Residue replacements in a minibinder against CorA

The target was the magnesium and cobalt transport protein CorA from Paenibacillaceae.

Target sequence: MERTPKERLCWLLRLYKDKEIEAETFCDEFHLTYNHDLDDKLTETERVLFREIAAVAARFSPFEEDHQKYPGVYFTTEDVERVVERGMLDDSFFF

Starting binder sequence: MSERKRELLAEYDQLPPDIPYYSLRHIRRAIEQGDFDRAARLIEAYREAIENGEDAFYELIRQ

Folding the sequences together gives this model.
Amino acid sequence: MERTPKERLCWLLRLYKDKEIEAETFCDEFHLTYNHDLDDKLTETERVLFREIAAVAARFSPFEEDHQKYPGVYFTTEDVERVVERGMLDDSFFF
Amino acid sequence: MSERKRELLAEYDQLPPDIPYYSLRHIRRAIEQGDFDRAARLIEAYREAIENGEDAFYELIRQ
């Protein structure tokens, strides 16, 4: 079964919330889907939320050296968890 | 640590980190996994993306 890009973004959020994928995998797939594949019409709320999550996913790094070399440029796993948790307060995104 | 890994890490350390829509994590991950041919291709695509656009980098990270 094929998911639309929007359905794939929602599916990735659910997988990450349920701990079925880790932050690095989530960030890779969410970033690619949002920036390269997304062609759906979004509500204002969806657009703001997905853009915010995608911005965090784009600059996530699991490597301590990145954070040490470039303070304030990269996001941590905690940042990813925080942005997803904030976005998931509205269950309507999970189908 | 092999000489090739050391050279790739040195190249990695010189890449600018502030390009939107890219993450150096894909390159560092390839180096740490020992996939040095992929790491080299990703570094070259990253440099090209800075100058010419990002499509080649996205093609490689989908693999």
């Amino acid at each position: 079964m094929e998911r639309t890009p929007k359905e794939r973004l929602c599916w990735l959020l659910r997988l990450y919330k349920d701990k079925e994928i880790e932050a690095e995998t989530f960030c890779d797939e969410f970033h690619l889907t949002y920036n390269h594949d997304l062609d759906d019409k979004l509500t204002e709320t969806e657009r703001v939320l997905f853009r915010e999550i995608a911005a965090v996913a784009a600059r996530f790094s699991p490597f301590e050296e990145d954070h040490q070399k470039y303070p304030g440029v990269y996001f941590t796993t905690e940042d990813v968890e925080r942005v997803v948790e904030r976005g998931m307060l509205d269950d309507s995104f999970f189908f | 640590m092999s000489e090739r890994k050391r050279e790739l890490l040195a190249e990695y350390d010189q890449l600018p980190p502030d390009i939107p829509y890219y993450s150096l994590r894909h390159i560092r991950r390839a180096i740490e996994q020992g996939d040095f041919d992929r790491a080299a291709r990703l570094i070259e695509a990253y440099r090209e993306a800075i100058e010419n656009g990002e499509d080649a980098f996205y093609e490689l990270i989908r693999q």

All structures and binding outcomes here were estimated by computation, and none has been measured.

The first variant took the starting binder as its parent and combined Arg29→Tyr in helix 2 with Tyr58→Met in helix 4. Arg29 had formed salt bridges with target Glu24 and Asp28, while Tyr58 had rested against target His31, Leu32 and His36. The pair was predicted to be deleterious and was dropped. No reliable pose emerged, but removing a positive charge beside acidic target residues was a plausible cost.

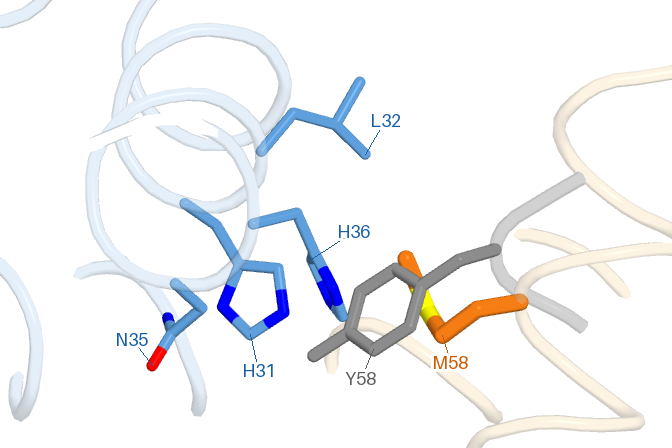
Binder Tyr58→Met, with the old side chain in gray, the new one in orange, and target His31, Leu32, Asn35 and His36 in blue. Dashes in these pictures mark polar contacts in a single prediction; the text goes by what most predictions agree on, which may be fewer bonds.

Next came His26→Phe and Arg29→Glu, both in helix 2. His26 had lain against target Asp28, one of the salt-bridge partners of Arg29. This variant was predicted to destabilize the complex, so the parent stayed. Its contacts were uncertain, although a glutamate facing target Glu24 and Asp28 would probably have turned attraction into repulsion.

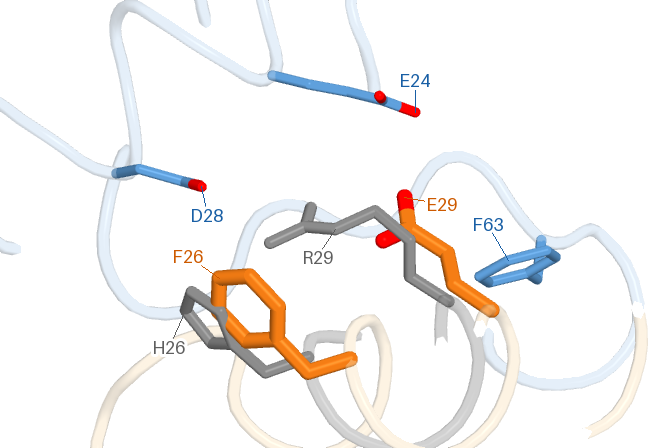
Binder Arg29→Glu and His26→Phe near target Glu24, Asp28 and Phe63.

Asp18→Gly changed a loop residue that only grazed target Arg59, and the accompanying Arg62→Ala changed the helix 4 residue that formed a salt bridge with target Asp37. Together they were predicted to be damaging and were not kept. The binder could not be placed with confidence. Either the missing charge pair or a more flexible loop might have been responsible.

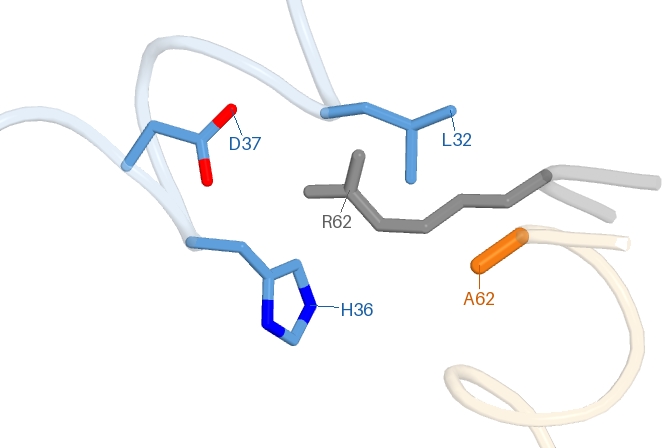
Binder Arg62→Ala beside target Leu32, His36 and Asp37.

Arg25→Tyr was tried with Arg62→Ser, again at the position facing target Asp37. From helix 2, Arg25 had packed against target Cys27, Phe60 and Pro62, paired with Asp28, and hydrogen-bonded to the backbone of Ala57 and Phe60. The variant was predicted to be deleterious and was discarded. It gave no dependable structure, but neither new side chain could supply the charge for the original salt bridges.

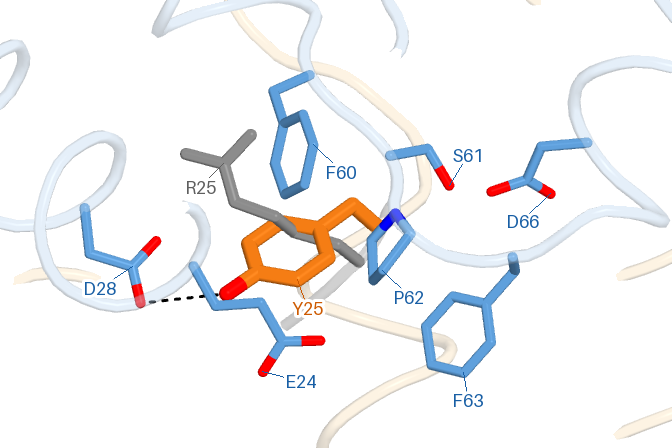
Binder Arg25→Tyr among target residues including Asp28, Phe60, Pro62 and Phe63.

Arg25→Lys altered the same network around target Asp28, alongside Ile61→Arg at a helix 4 position that touched target Leu32. The combination was predicted to destabilize the complex, leaving the parent in place. The pose was unresolved. Lysine kept the charge but may have lacked the hydrogen-bonding geometry of arginine, and a charged residue 61 may have suited the target leucine poorly.

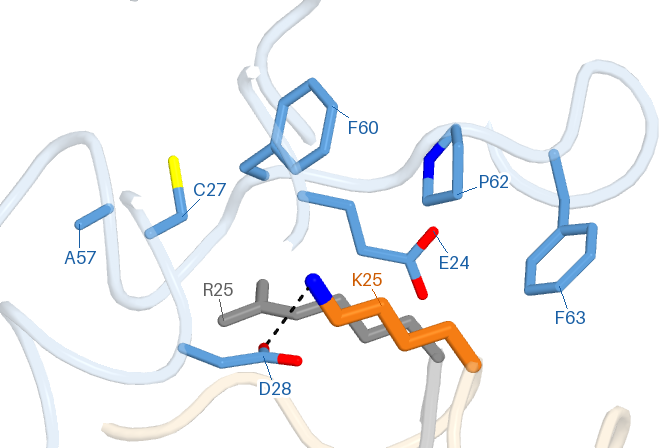
Binder Arg25→Lys with target Cys27, Asp28, Ala57, Phe60 and their neighbors.

The following variant joined Ile19→Asp to His26→Phe. Ile19, in the loop, had made only marginal contact with target Arg59, and His26 had leaned on target Asp28. This pair was predicted to be advantageous, and the variant became the parent. Asp19 had no persistent partner, Phe26 remained against target Asp28, and binder Ser23 and Arg28 gained packing with target His31 and Glu65, respectively. The phenyl ring may have helped seat helix 2, though neither replacement was tested alone. The result also cast suspicion on Glu29 in the earlier Phe26 variant.

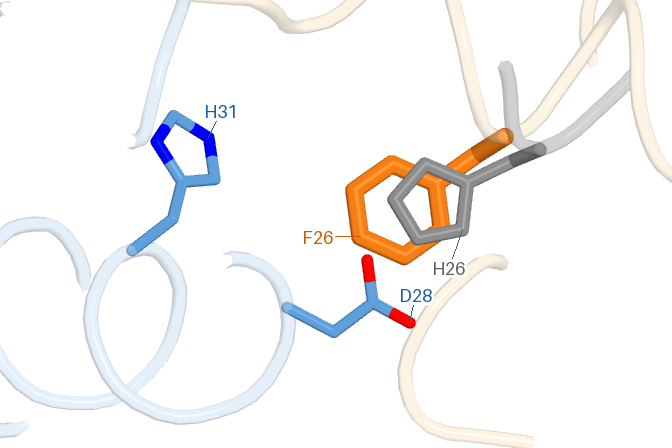
Binder His26→Phe beside target Asp28 and His31.

On this parent, Arg25→Lys was combined with Phe26→His. Both old residues had contacted target Asp28, and Arg25 had also hydrogen-bonded to the backbone of target Cys27, Ala57 and Phe60. The variant was predicted to be severely damaging and was set aside. No trustworthy pose remained. A repeated setback with lysine suggested that charge alone was insufficient at position 25, although losing Phe26 could have contributed.

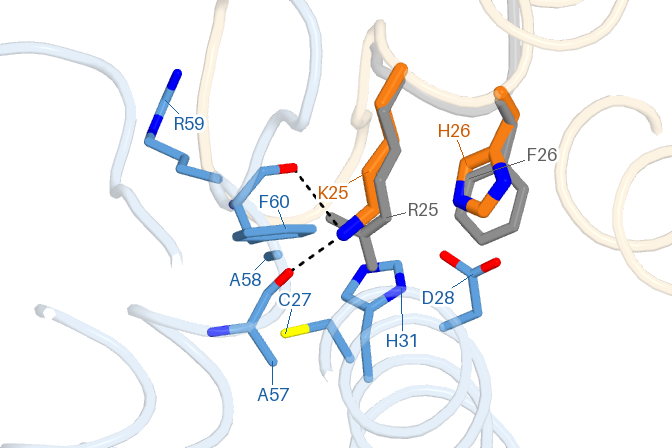
Binder Arg25→Lys and Phe26→His near target Cys27, Asp28, His31 and Ala57 through Phe60.

Phe26→Asn and Arg28→Ile followed in helix 2. Phe26 had covered target Asp28, while binder Arg28 had packed against target Phe63 and Glu65 and formed salt bridges with Glu65 and Asp66. The replacements were predicted to destabilize the complex greatly, and neither was retained. New contacts could not be assigned, but isoleucine could not pair with the acidic patch, and asparagine offered less packing surface than a ring.

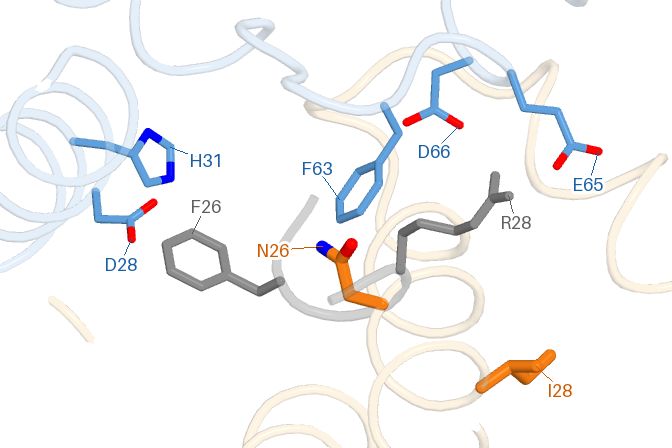
Binder Arg28→Ile and Phe26→Asn, laid onto the parent's pose, with target Asp28, His31, Phe63, Glu65 and Asp66.

Tyr21→Gln was paired with Ile61→Asn. The loop tyrosine had brushed target His31 and Asn35, and the isoleucine had sat against target Leu32. The outcome was predicted to be deleterious, and the parent was unchanged. Without a credible pose, one possible explanation was that polar asparagine spoiled a hydrophobic contact.

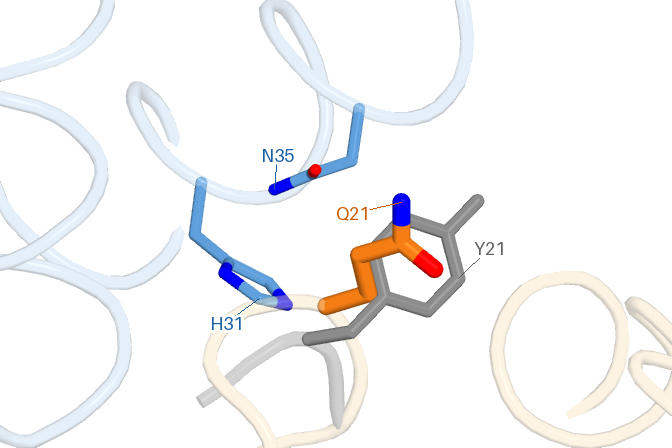
Binder Tyr21→Gln next to target His31 and Asn35.

Another variant carried Pro17→Ile and Arg29→Val. Pro17, in the loop, had touched target Tyr70, while Arg29 had bridged to target Glu24 and Asp28 and reached Phe63. It was predicted to be damaging and was not adopted. Ile17 packed against target Tyr70 and Val73, and binder residues 17 and 19 made backbone hydrogen bonds to target Arg59. Binder Phe26 also reached target Leu32. However, Val29 kept only target Phe63, binder Arg25 lost target Cys27, and binder Arg28 lost its packing with target Glu65. The missing salt bridges at position 29 may have outweighed the gains.

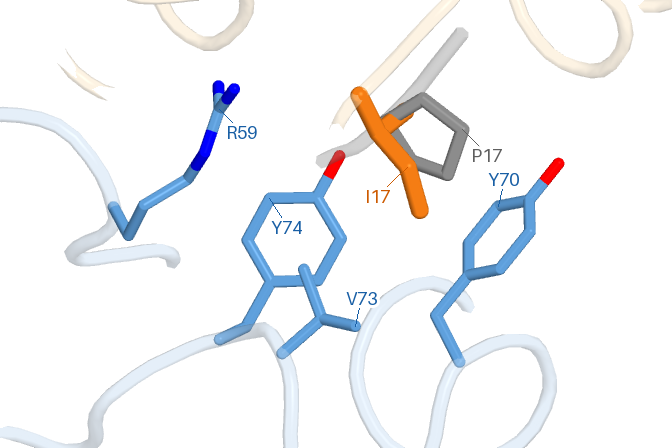
Binder Pro17→Ile among target Arg59, Tyr70, Val73 and Tyr74.

Ser23→Trp and Arg25→Ile were then made together. Ser23, in the loop, had nestled against target His31 and Ala58 and hydrogen-bonded to the latter's backbone, close to where Arg25 engaged target Asp28, Ala57 and Phe60. The pair was predicted to be highly deleterious and was dropped. The binder found no convincing placement. Tryptophan may have been too bulky, and isoleucine could not reproduce the polar bonds of arginine.

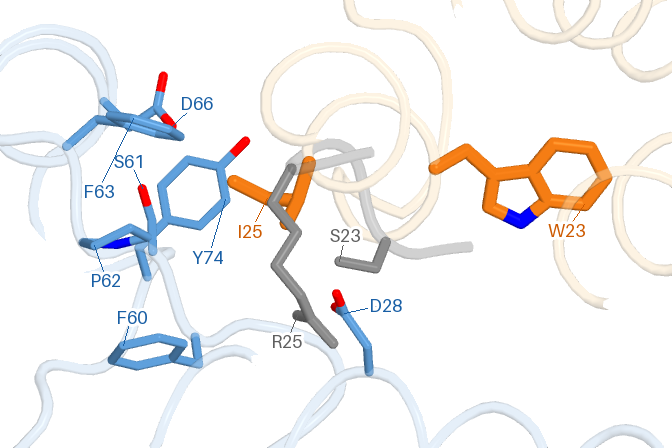
Binder Arg25→Ile and Ser23→Trp with target residues including Asp28, Phe60, Pro62 and Tyr74.

Asp13→Tyr in helix 1 came with Leu24→Val in helix 2. Asp13 had formed a salt bridge with target Lys69 and a backbone hydrogen bond to Tyr70, whereas Leu24 had scarcely reached target Tyr74. The variant was predicted to stabilize the complex and took over as parent. Tyr13 kept the backbone bond, lay across target Glu65, Asp66, Lys69 and Tyr70, and hydrogen-bonded to both the side chain and backbone of Asp66. Val24 packed against target Tyr74, and Phe26 extended to target His31 and Leu32. This broader fit apparently outweighed the lost salt bridge and some lost packing by binder Arg28 and Arg29.

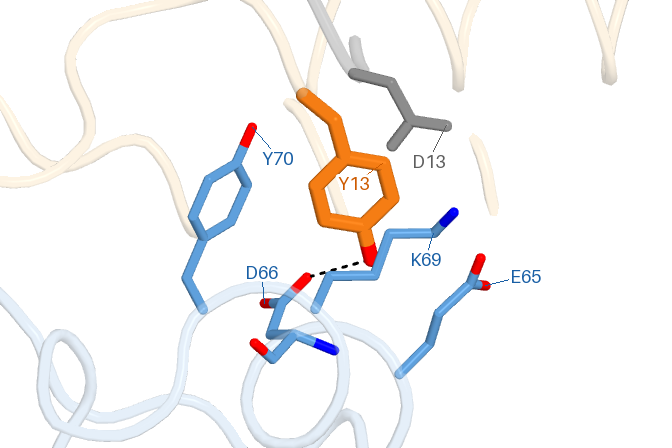
Binder Asp13→Tyr facing target Glu65, Asp66, Lys69 and Tyr70.

Tyr12→Arg and Tyr13→Lys next changed adjacent helix 1 residues. Tyr12 had hydrogen-bonded to target Asp66 and Tyr74, and Tyr13 had covered the patch around target Asp66 and Lys69. The variant was predicted to be very damaging, so both tyrosines stayed. Although no pose could be trusted, the result suggested that positive charge near the target's acids was a poor substitute for rings and hydroxyl groups.

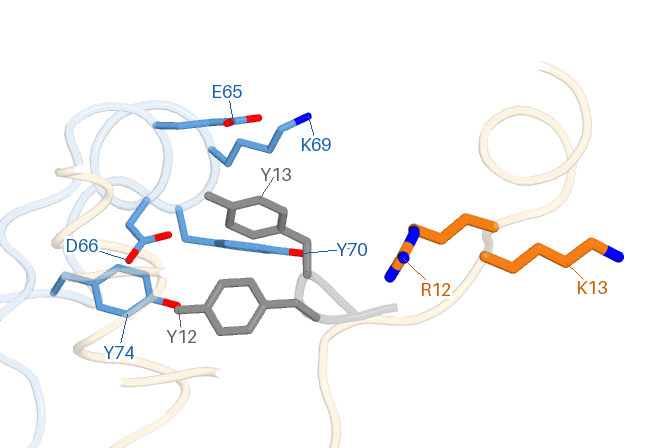
Binder Tyr13→Lys and Tyr12→Arg, laid onto the parent's pose, with target Glu65, Asp66, Lys69, Tyr70 and Tyr74.

Val24→Ile was tested with Phe26→His. Val24 had touched target Tyr74, and Phe26 had spanned target Asp28, His31 and Leu32. These replacements were predicted to destabilize the complex and were not carried forward. Ile24 made only glancing contact with target Tyr74, as leucine had, and His26 retained only target Asp28. The smaller valine and the more hydrophobic phenylalanine seemed to fit better, though their effects could not be separated.

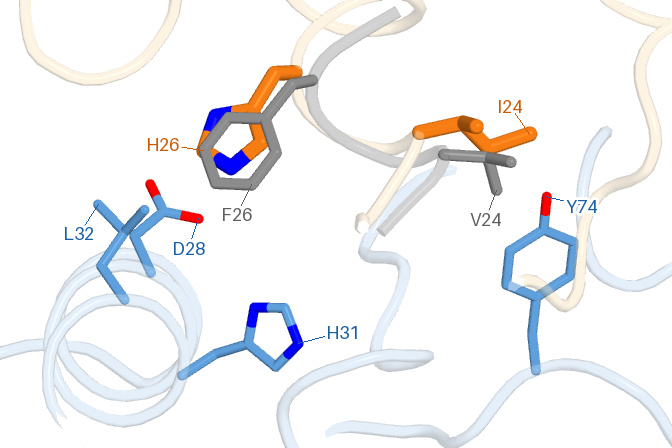
Binder Phe26→His and Val24→Ile near target Asp28, His31, Leu32 and Tyr74.

Asp18→Trp and Arg25→Gly formed the next variant. Asp18 had only skimmed target Arg59, while Arg25 still engaged target Cys27, Asp28, Ala57, Phe60 and Pro62. The change was predicted to be strongly deleterious, and the parent was kept. No clear binding mode emerged. Glycine removed the side chain behind that network and may also have weakened helix 2.

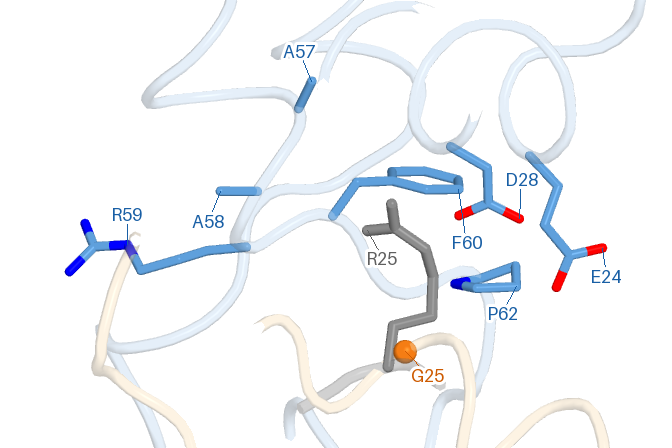
Binder Arg25→Gly amid target residues including Asp28, Ala57, Phe60 and Pro62.

Tyr13→Asp was combined with Tyr21→Leu. Tyr13 had lain across target Glu65, Asp66, Lys69 and Tyr70, and Tyr21 had rested on target Asn35. The pair was predicted to be damaging and was discarded. Asp13 made just a backbone hydrogen bond to target Lys69, and Leu21 hardly met target His31 and Asn35. The helix 2 arginines gained contacts, but binder Ser23 and Phe26 lost target His31 and Leu32, respectively. The result was consistent with a useful role for the Tyr13 ring.

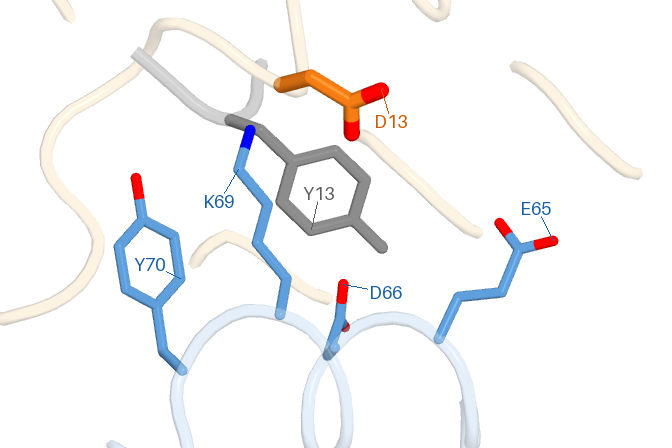
Binder Tyr13→Asp opposite target Glu65, Asp66, Lys69 and Tyr70.

Tyr12→Leu and Arg28→Trp both changed partners of target Asp66. Tyr12 had hydrogen-bonded to it and to target Tyr74, while Arg28 had formed a salt bridge with it and leaned on target Phe63. The variant was predicted to destabilize the complex severely and was rejected. Its geometry was uncertain, but nonpolar side chains probably left the target carboxylate poorly satisfied.

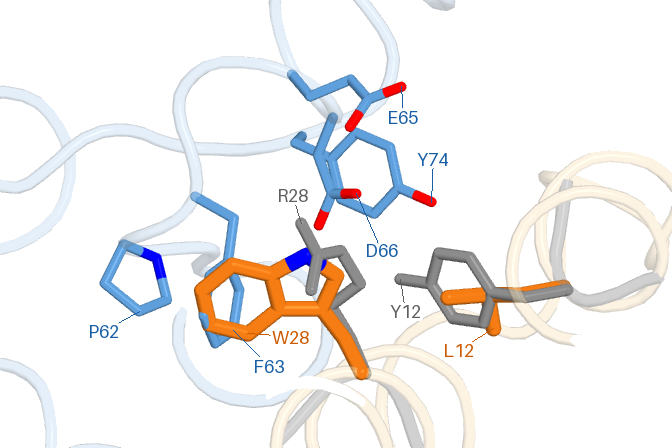
Binder Arg28→Trp and Tyr12→Leu, laid onto the parent's pose, with target Pro62, Phe63, Glu65, Asp66 and Tyr74.

Tyr21→Arg was made alongside Tyr58→Leu. Tyr21 had touched target Asn35, and Tyr58 had packed against target His31, Leu32 and His36, with a hydrogen bond to His31. The combination was predicted to be highly beneficial, and both replacements were kept. Binder Arg21 and Pro20 made backbone hydrogen bonds to target His36 and Asn35, respectively. Leu58 retained only target His36, and Phe26 lost target His31. The loop may have settled into a better position for backbone bonding, but the contacts did not fully explain so large a gain or show which replacement drove it.

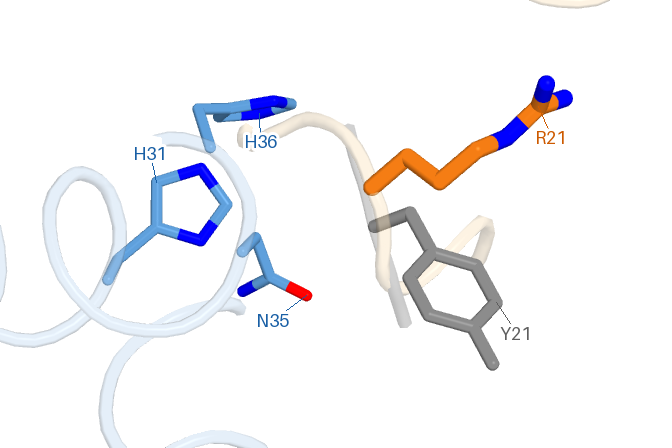
Binder Tyr21→Arg beside target His31, Asn35 and His36.

That variant was the best overall and was predicted to be far more favorable than the starting binder. It carried Asp13→Tyr, Ile19→Asp, Tyr21→Arg, Leu24→Val, His26→Phe and Tyr58→Leu, and its interface was modelled with confidence.

Final binder sequence: MSERKRELLAEYYQLPPDDPRYSVRFIRRAIEQGDFDRAARLIEAYREAIENGEDAFLELIRQ

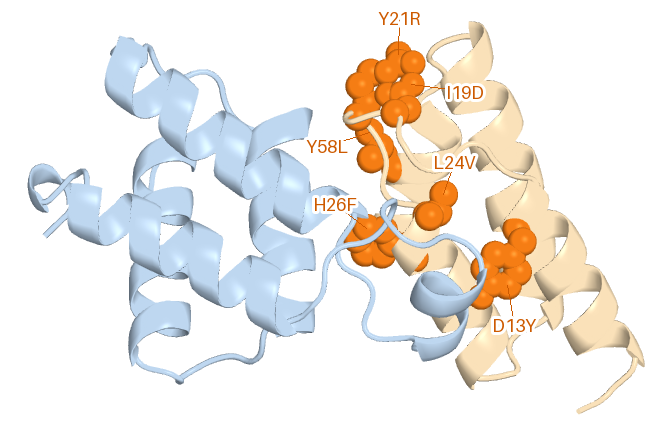
The final complex, with the target in pale blue, the binder in pale orange, and side chains that differ from the start as orange spheres.

Because replacements always came in pairs, preferences at single positions remained inferences. The predictions favored arginines along binder helix 2 facing the target's acids: Arg25 for Asp28 and the backbone of Ala57 and Phe60, Arg28 for Asp66, and Arg29 for Glu24 and Asp28. Around these, they favored a compact valine at 24 against target Tyr74, phenylalanine at 26 against target Asp28 and Leu32, and tyrosines at 12 and 13 that both packed against and hydrogen-bonded to target Asp66.

In the binder loop, the favored design had a small, polar Ser23 beside target Ala58 and backbone bonds from Pro20 and Arg21 to target Asn35 and His36. Helix 4 offered hydrophobic Leu58 and Ile61 to target His36 and Leu32, and Arg62 to target Asp37. The predictions disfavored every variant that replaced Arg25, Arg28, Arg29 or Arg62, even with lysine at 25, as well as those that gave up Tyr12, Tyr13 or Phe26, enlarged residue 23, or made residue 61 polar.